The target was a bL12 family ribosomal protein from Treponema.

Target sequence: MKKIIHIIITITFLALLNSCTHNSNDDIKKDSPSTNITQNQFSQNSTDNEEEQAEFTVILESFDPAKKMDVIKAVKAATGLGLKEAMAIVTGAPQVVKEGVSKADADKLIADITAAGGKVSKK

Starting minibinder: SYEARRIMTGLLDAFPGGNLDGMLQRLDQLTEYYEREGDEEPLRIIYALIRLVRRLKRTGDERISEEIERNTDALMDLVP

Every structure and outcome described here came from a model's prediction, not from an experiment.

## Design 1

Flag on E69->A, M76->Y and D77->H: a large predicted loss of affinity against the starting binder, which was the first incumbent, or best design so far. All three sat in binder helix 4. E69 had hydrogen-bonded to the backbone of target K84, M76 had packed against target M69, K73 and L83, and D77 had only grazed target K73. The variant could not be placed reliably on the target, and no single mutation could be blamed.

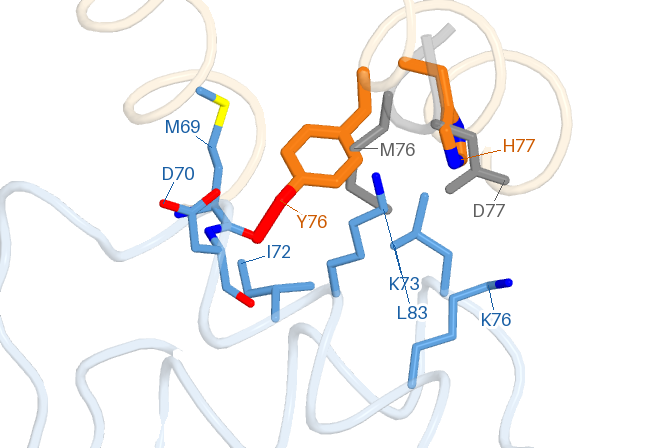
M76->Y and D77->H near target M69, I72, K73, K76 and L83, with old side chains gray, new ones orange and target residues blue. Each close-up shows one of several predicted models, with close polar atoms joined by dashes; only those that persist from model to model count as bonds in the text.

## Design 2

With the incumbent as the baseline, M76->F raised predicted affinity. The ring kept methionine's contacts, including a backbone hydrogen bond to target K73, and also reached target I72 and K76. Binder E69 and D77 gained salt bridges to target K84 and K76, respectively, while binder T9 and L12 lost packing on target K68 and M69. Broader nonpolar contact and the new charge pairs probably outweighed the losses. F76 was carried forward.

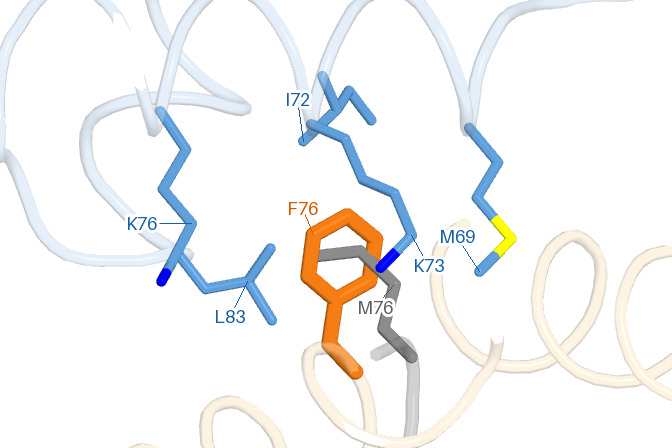
M76->F among target M69, I72, K73, K76 and L83.

## Design 3

The variant with F76->T, V79->D and P80->Y, set against the incumbent, was predicted to be a much weaker binder. No dependable pose emerged. Threonine offered far less nonpolar surface than F76, and aspartate put a charge where V79, in the binder's tail, had rested on target M69. Either could have been costly, though neither was separated from the change at P80, which had hardly met target K73.

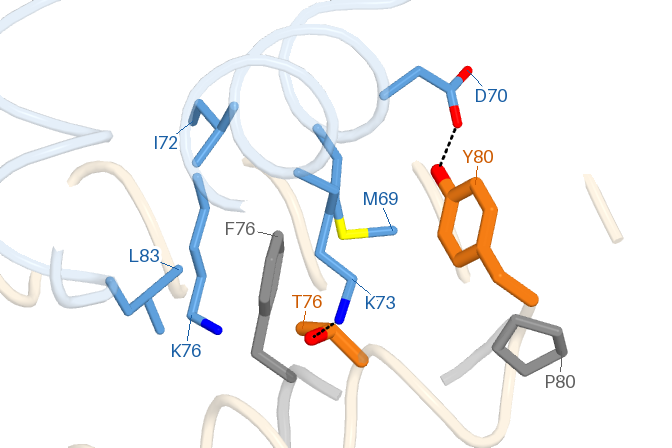
F76->T and P80->Y beside target M69, D70, I72, K73, K76 and L83.

## Design 4

Flag on D77->Q: a predicted loss of affinity. Binder D77 had formed a salt bridge with target K76, which the neutral glutamine only brushed. The salt bridge from binder E69 to target K84 also disappeared, as did a hydrogen bond from binder D73 to the backbone of target L83. The acid had apparently helped seat helix 4 among the target's lysines in this design.

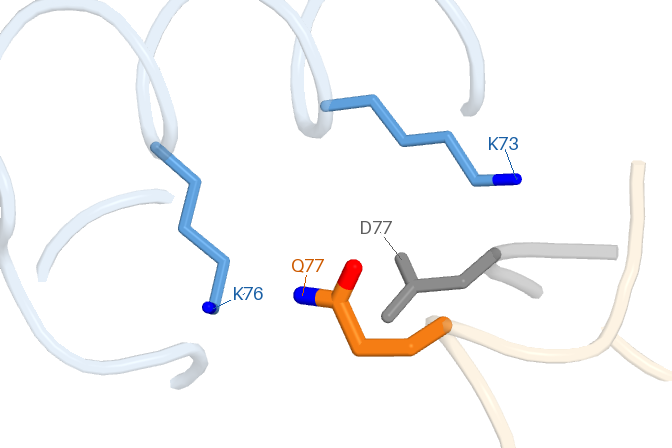
D77->Q next to target K73 and K76.

## Design 5

Relative to the incumbent, Y2->P, R6->M and D77->Q together lowered predicted affinity. Positions 2 and 6, in binder helix 1, had no lasting contact with the target before or after. Q77 again gave up the salt bridge to target K76, and binder F76 stopped packing against that lysine. The result resembled design 4, so D77->Q could have accounted for it.

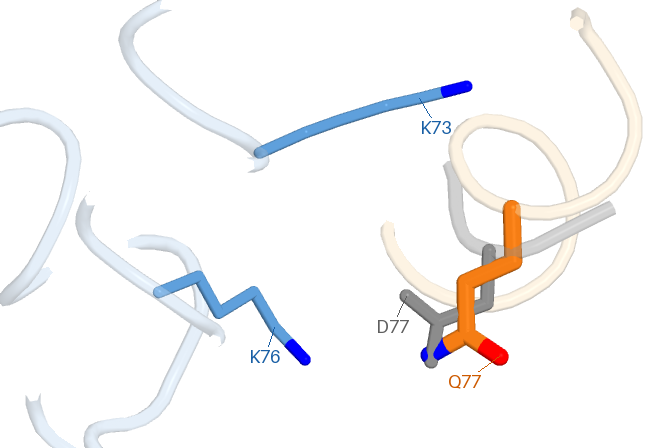
D77->Q with target K73 and K76.

## Design 6

The variant with P16->F, M23->Q and D77->Q was a stronger predicted binder than the incumbent. In helix 1, P16 had touched only target M87, whereas F16 spread across target K84, M87, A88 and T91. Its binder neighbor F15 shifted from target M87 to L83. Position 23 stayed off the interface, and Q77 still lacked the salt bridge.

Since D77->Q had been unfavorable alone, the ring's wider coverage was the likeliest source of the gain, although P16->F was never tested by itself. All three mutations were carried forward.

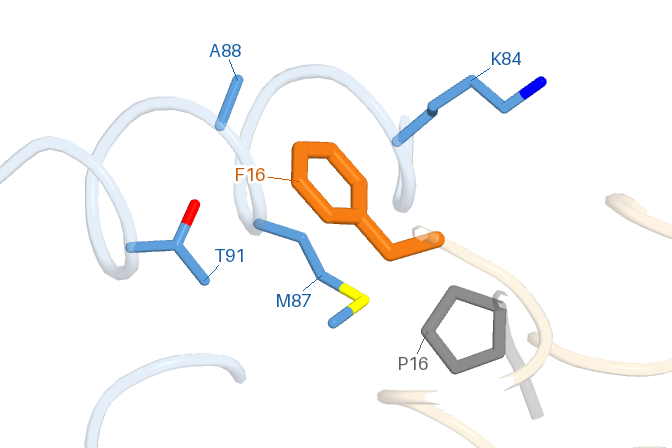
P16->F against target K84, M87, A88 and T91.

## Design 7

Flag on D73->M: a large predicted loss of affinity. Binder D73 had packed against target K76 and L83 and made a salt bridge with that lysine. With methionine there, the model found no convincing pose. Methionine could offer packing but no negative charge, which suggested that the charge pair mattered, perhaps especially now that binder D77 was gone.

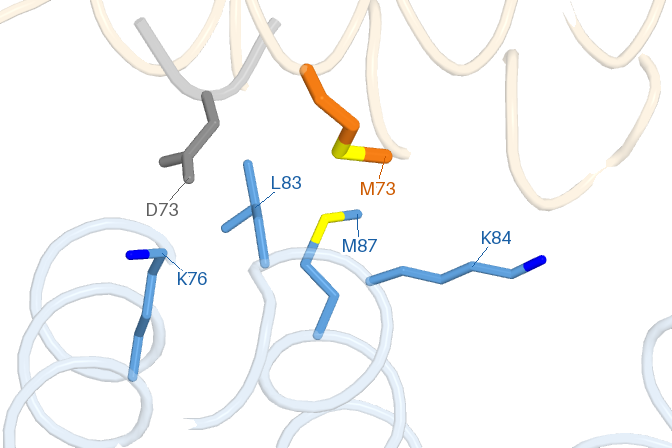
D73->M near target K76, L83, K84 and M87.

## Design 8

Measured against the incumbent in the model, V79->A lowered affinity. Binder V79 had packed on target M69 and hydrogen-bonded through its backbone to target K73. Alanine scarcely reached either residue. Even in the tail beyond helix 4, valine's branched side chain seemed to do useful work covering the target's methionine.

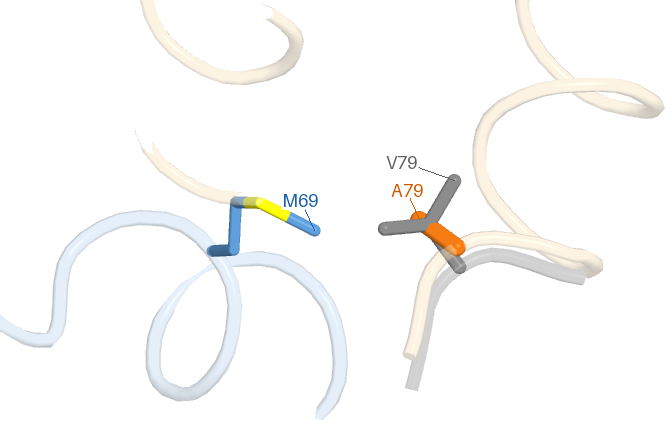
V79->A beside target M69.

## Design 9

The variant with R5->Y, E69->Q and F76->L was predicted to bind far more weakly than the incumbent. It yielded no reliable pose. Binder R5 had packed on target M69 and paired with target D70, a salt bridge tyrosine could not make. Glutamine removed the charge from E69, which had accepted hydrogen bonds from the backbone of target L83 and K84, and leucine reshaped the packing at 76. Their separate effects remained unknown.

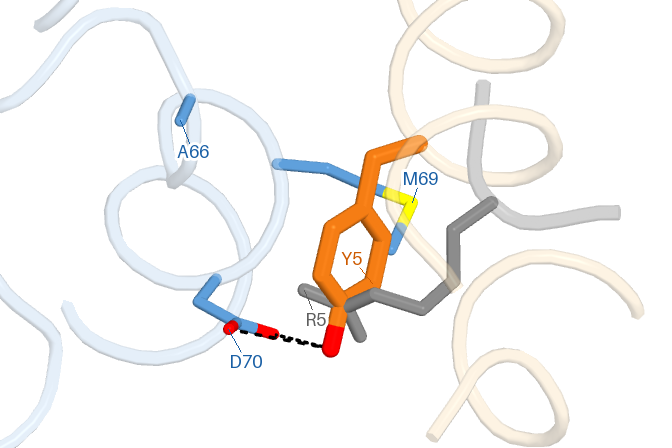
R5->Y near target A66, M69 and D70.

## Design 10

Flag on F76->W: a large predicted loss of affinity. Tryptophan packed against the same target residues as phenylalanine, M69, I72, K73 and L83, but lost the backbone hydrogen bond to target K73. Binder F16, D73 and V79 also lost packing on target K84, L83 and M69, respectively, although binder E69 gained some on L83. The larger ring was probably too bulky to let the surrounding surfaces close.

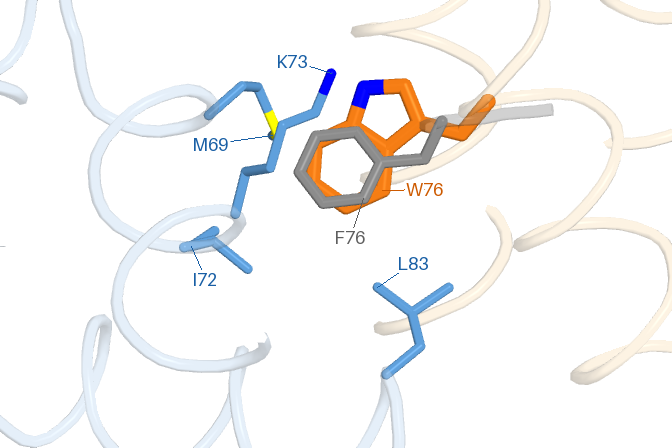
F76->W among target M69, I72, K73 and L83.

## Design 11

With the incumbent as the baseline, E66->D left predicted affinity about level. Although it sat in binder helix 4, neither residue made a persistent contact with the target. Shortening the side chain while keeping its charge apparently mattered little, and the incumbent stayed.

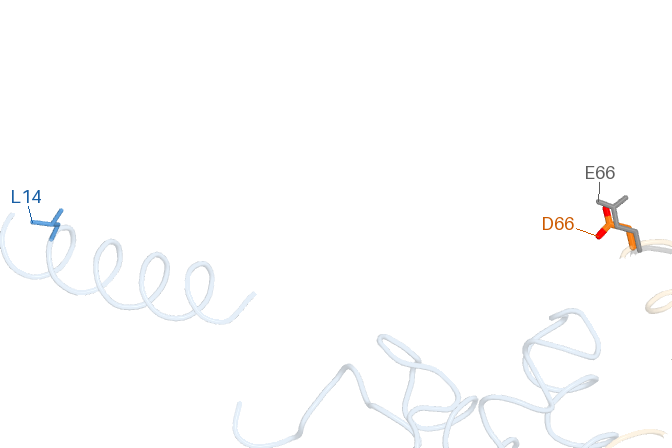
E66->D, with target L14 also drawn.

## Design 12

The variant with E62->F, E66->S and F76->Y was a much weaker predicted binder than the incumbent. Positions 62 and 66 of helix 4 stayed clear of the target. Y76 retained the packing on target M69, I72, K73 and L83 and hydrogen-bonded to the backbone of target M69 and K73, so the contacts did not explain the drop. Burying a hydroxyl may have been costly, or removing the two acids may have weakened attraction to this lysine-rich surface.

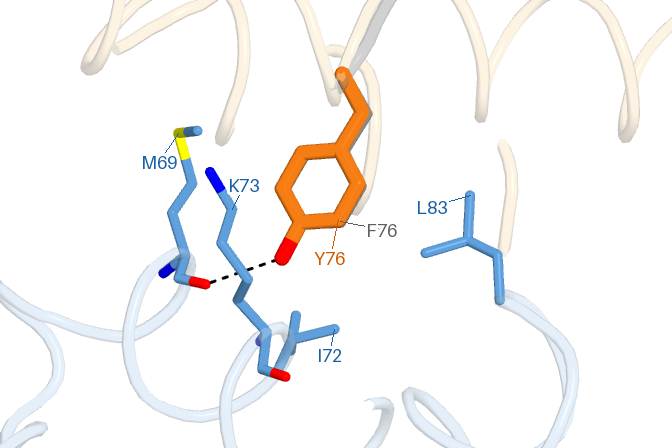
F76->Y with target M69, I72, K73 and L83, the old binder laid onto the new pose.

## Design 13

Flag on L12->Y, E69->L and P80->S: a large predicted loss of affinity. The model could not settle on a pose. Binder L12 had packed against target L83 and M87, where tyrosine may have been too large. Leucine at 69 could not reproduce glutamate's hydrogen bonds to the backbone of target L83 and K84. P80 had made little contact, making it a less obvious suspect, but none of the three was isolated.

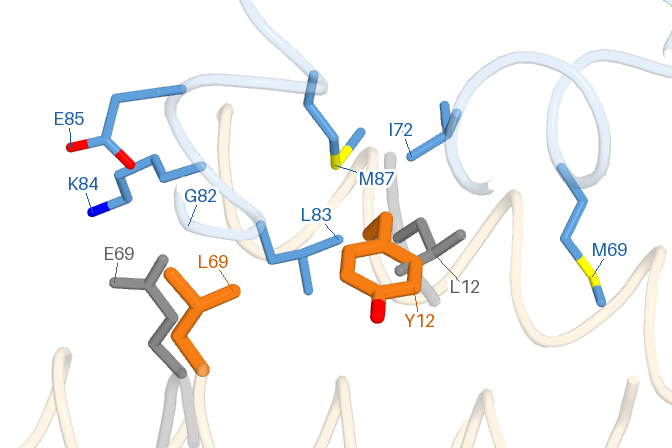
E69->L and L12->Y near target M69, I72, L83, K84 and M87, the variant laid onto the earlier design's pose.

## Design 14

Compared with the incumbent, F76->M raised predicted affinity. Methionine matched the ring's packing on target M69, I72, K73 and L83 and kept the backbone hydrogen bond to K73. Binder L12 regained target M69, and binder E69 now packed on target L83. M76 was carried forward.

This reversed design 2, but the binder had since acquired F16, Q23 and Q77. In that setting, a flexible side chain may have let both helices settle more closely. The preferred residue at 76 appeared to depend on the rest of the binder.

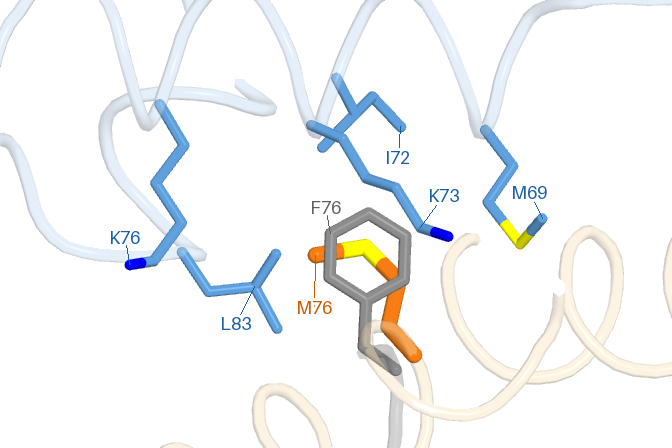
F76->M among target M69, I72, K73, K76 and L83.

## Design 15

The variant with I7->L, Q29->R and D61->E was predicted to bind about as well as the incumbent. These positions lay in binder helix 1, helix 2 and the loop before helix 4. None engaged the target with either side chain, consistent with the flat result, and the mutations were not kept.

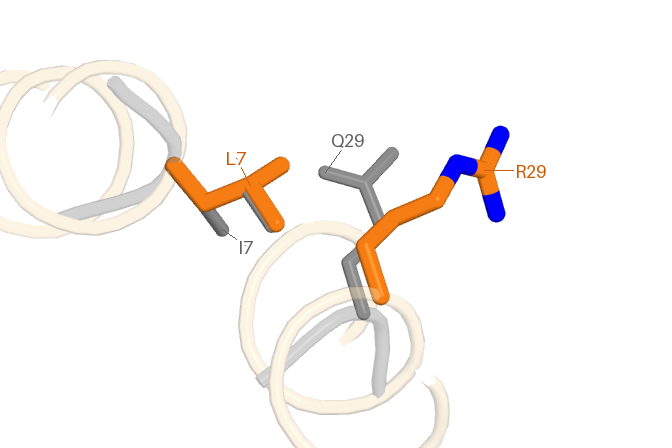
I7->L and Q29->R, with no target residue close enough to draw.

## Design 16

Flag on A48->R: essentially no predicted change in affinity. Position 48 sat in binder helix 3, away from the target. Even a long, charged arginine found no partner across the interface, and the incumbent was retained.

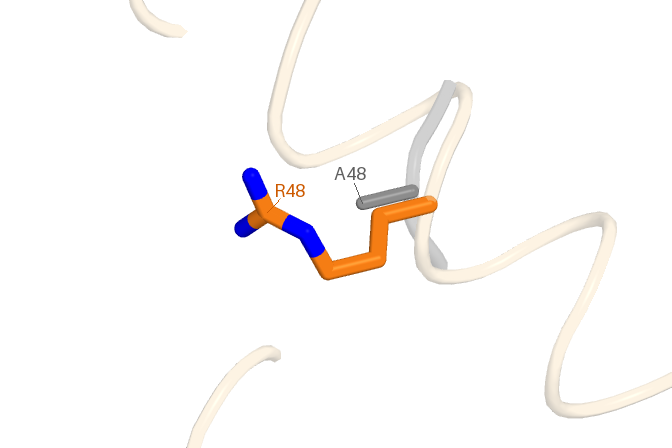
A48->R, with no target residue near enough to show.

## Design 17

With the incumbent as the baseline, M8->A sharply lowered predicted affinity. Binder M8, in helix 1, had packed on target M69, which alanine could hardly reach. The effect spread to helix 4, where binder M76 lost its packing on target I72, K73 and L83. M8 thus seemed to support a nonpolar cluster shared by both helices, and its short list of contacts had understated its role.

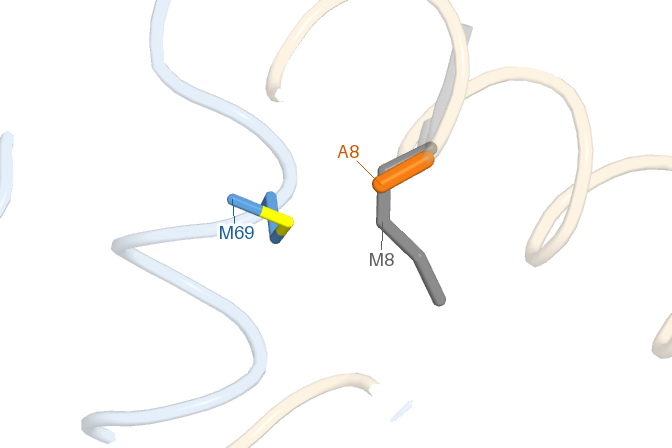
M8->A beside target M69.

## Design 18

The variant with E32->R, L56->Y and D61->E was roughly equivalent to the incumbent in predicted binding. The sites, in binder helix 2, helix 3 and the following loop, made no steady contact with the target before or after. That probably explained why even a charge reversal was tolerated. The incumbent stayed.

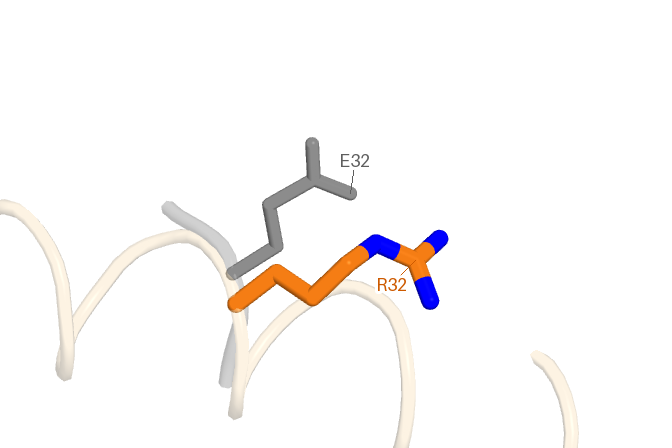
E32->R, with no target residue close enough to appear.

## Design 19

Flag on E69->R, T72->S and D73->L: a large predicted loss of affinity. No trustworthy pose was obtained. All three original binder residues had packed on target L83. Arginine could not accept E69's backbone hydrogen bonds and brought positive charge toward target K84, serine lacked T72's methyl group, and leucine could not pair with target K76. Design 7 suggested that losing D73 might have been enough by itself.

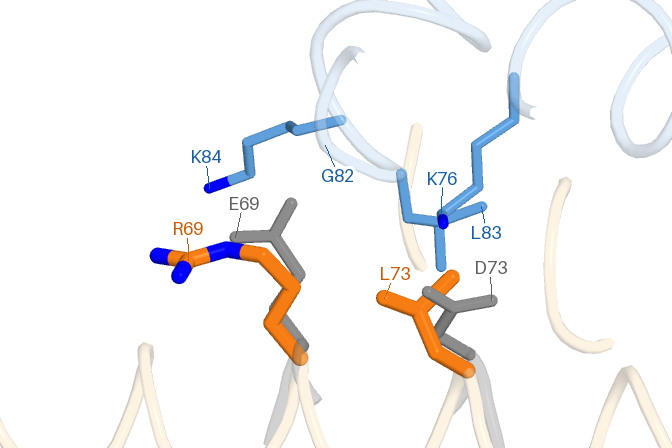
E69->R and D73->L near target K76, G82, L83 and K84, the variant laid onto the earlier design's pose.

## What the predictions favored

The best design overall was design 14, which differed from the start by P16->F, M23->Q and D77->Q. It had a confidently modeled interface and was predicted to bind far more strongly than the starting binder.

Final sequence: SYEARRIMTGLLDAFFGGNLDGQLQRLDQLTEYYEREGDEEPLRIIYALIRLVRRLKRTGDERISEEIERNTDALMQLVP

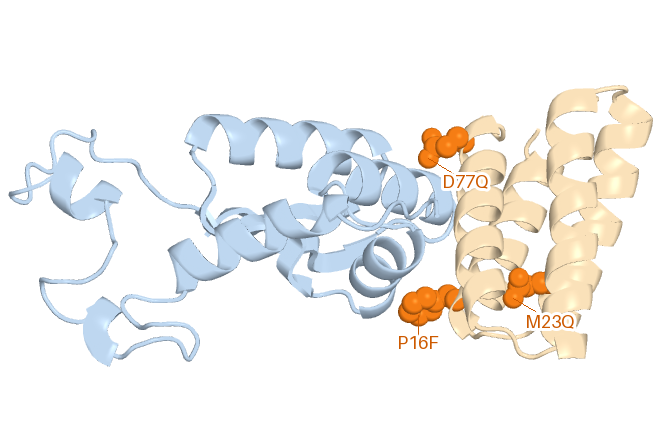
The whole final complex, with the target pale blue, the binder pale orange and side chains that differ from the start as orange spheres.

The predictions favored nonpolar packing from binder helices 1 and 4 over target M69, I72, L83 and M87. Binder M8 and V79 covered target M69, and trimming either to alanine was unfavorable, especially M8. Binder L12, F15 and T72 packed around target L83, while an aromatic ring at 16, extending to target A88 and T91, was the most plausible source of the overall gain. Position 76 suited methionine or phenylalanine, depending on context. Tryptophan fared much worse, as did every combination containing tyrosine, threonine or leucine there.

Around that patch, the predictions favored complementary polar groups. Binder D73 paired with target K76 and had the clearest support. Binder E69 bonded to the backbone of target L83 and K84, and binder R5 and D13 paired with target D70 and K68, though none of these was tested alone. An acid at 77 was preferred to glutamine in the one direct comparison, despite its absence from the final design.

The changes to avoid, according to these predictions, were shrinking the side chains over target M69, overfilling position 76 and removing the acids that faced the target. Mutations confined to positions away from the interface left predicted affinity about where it was.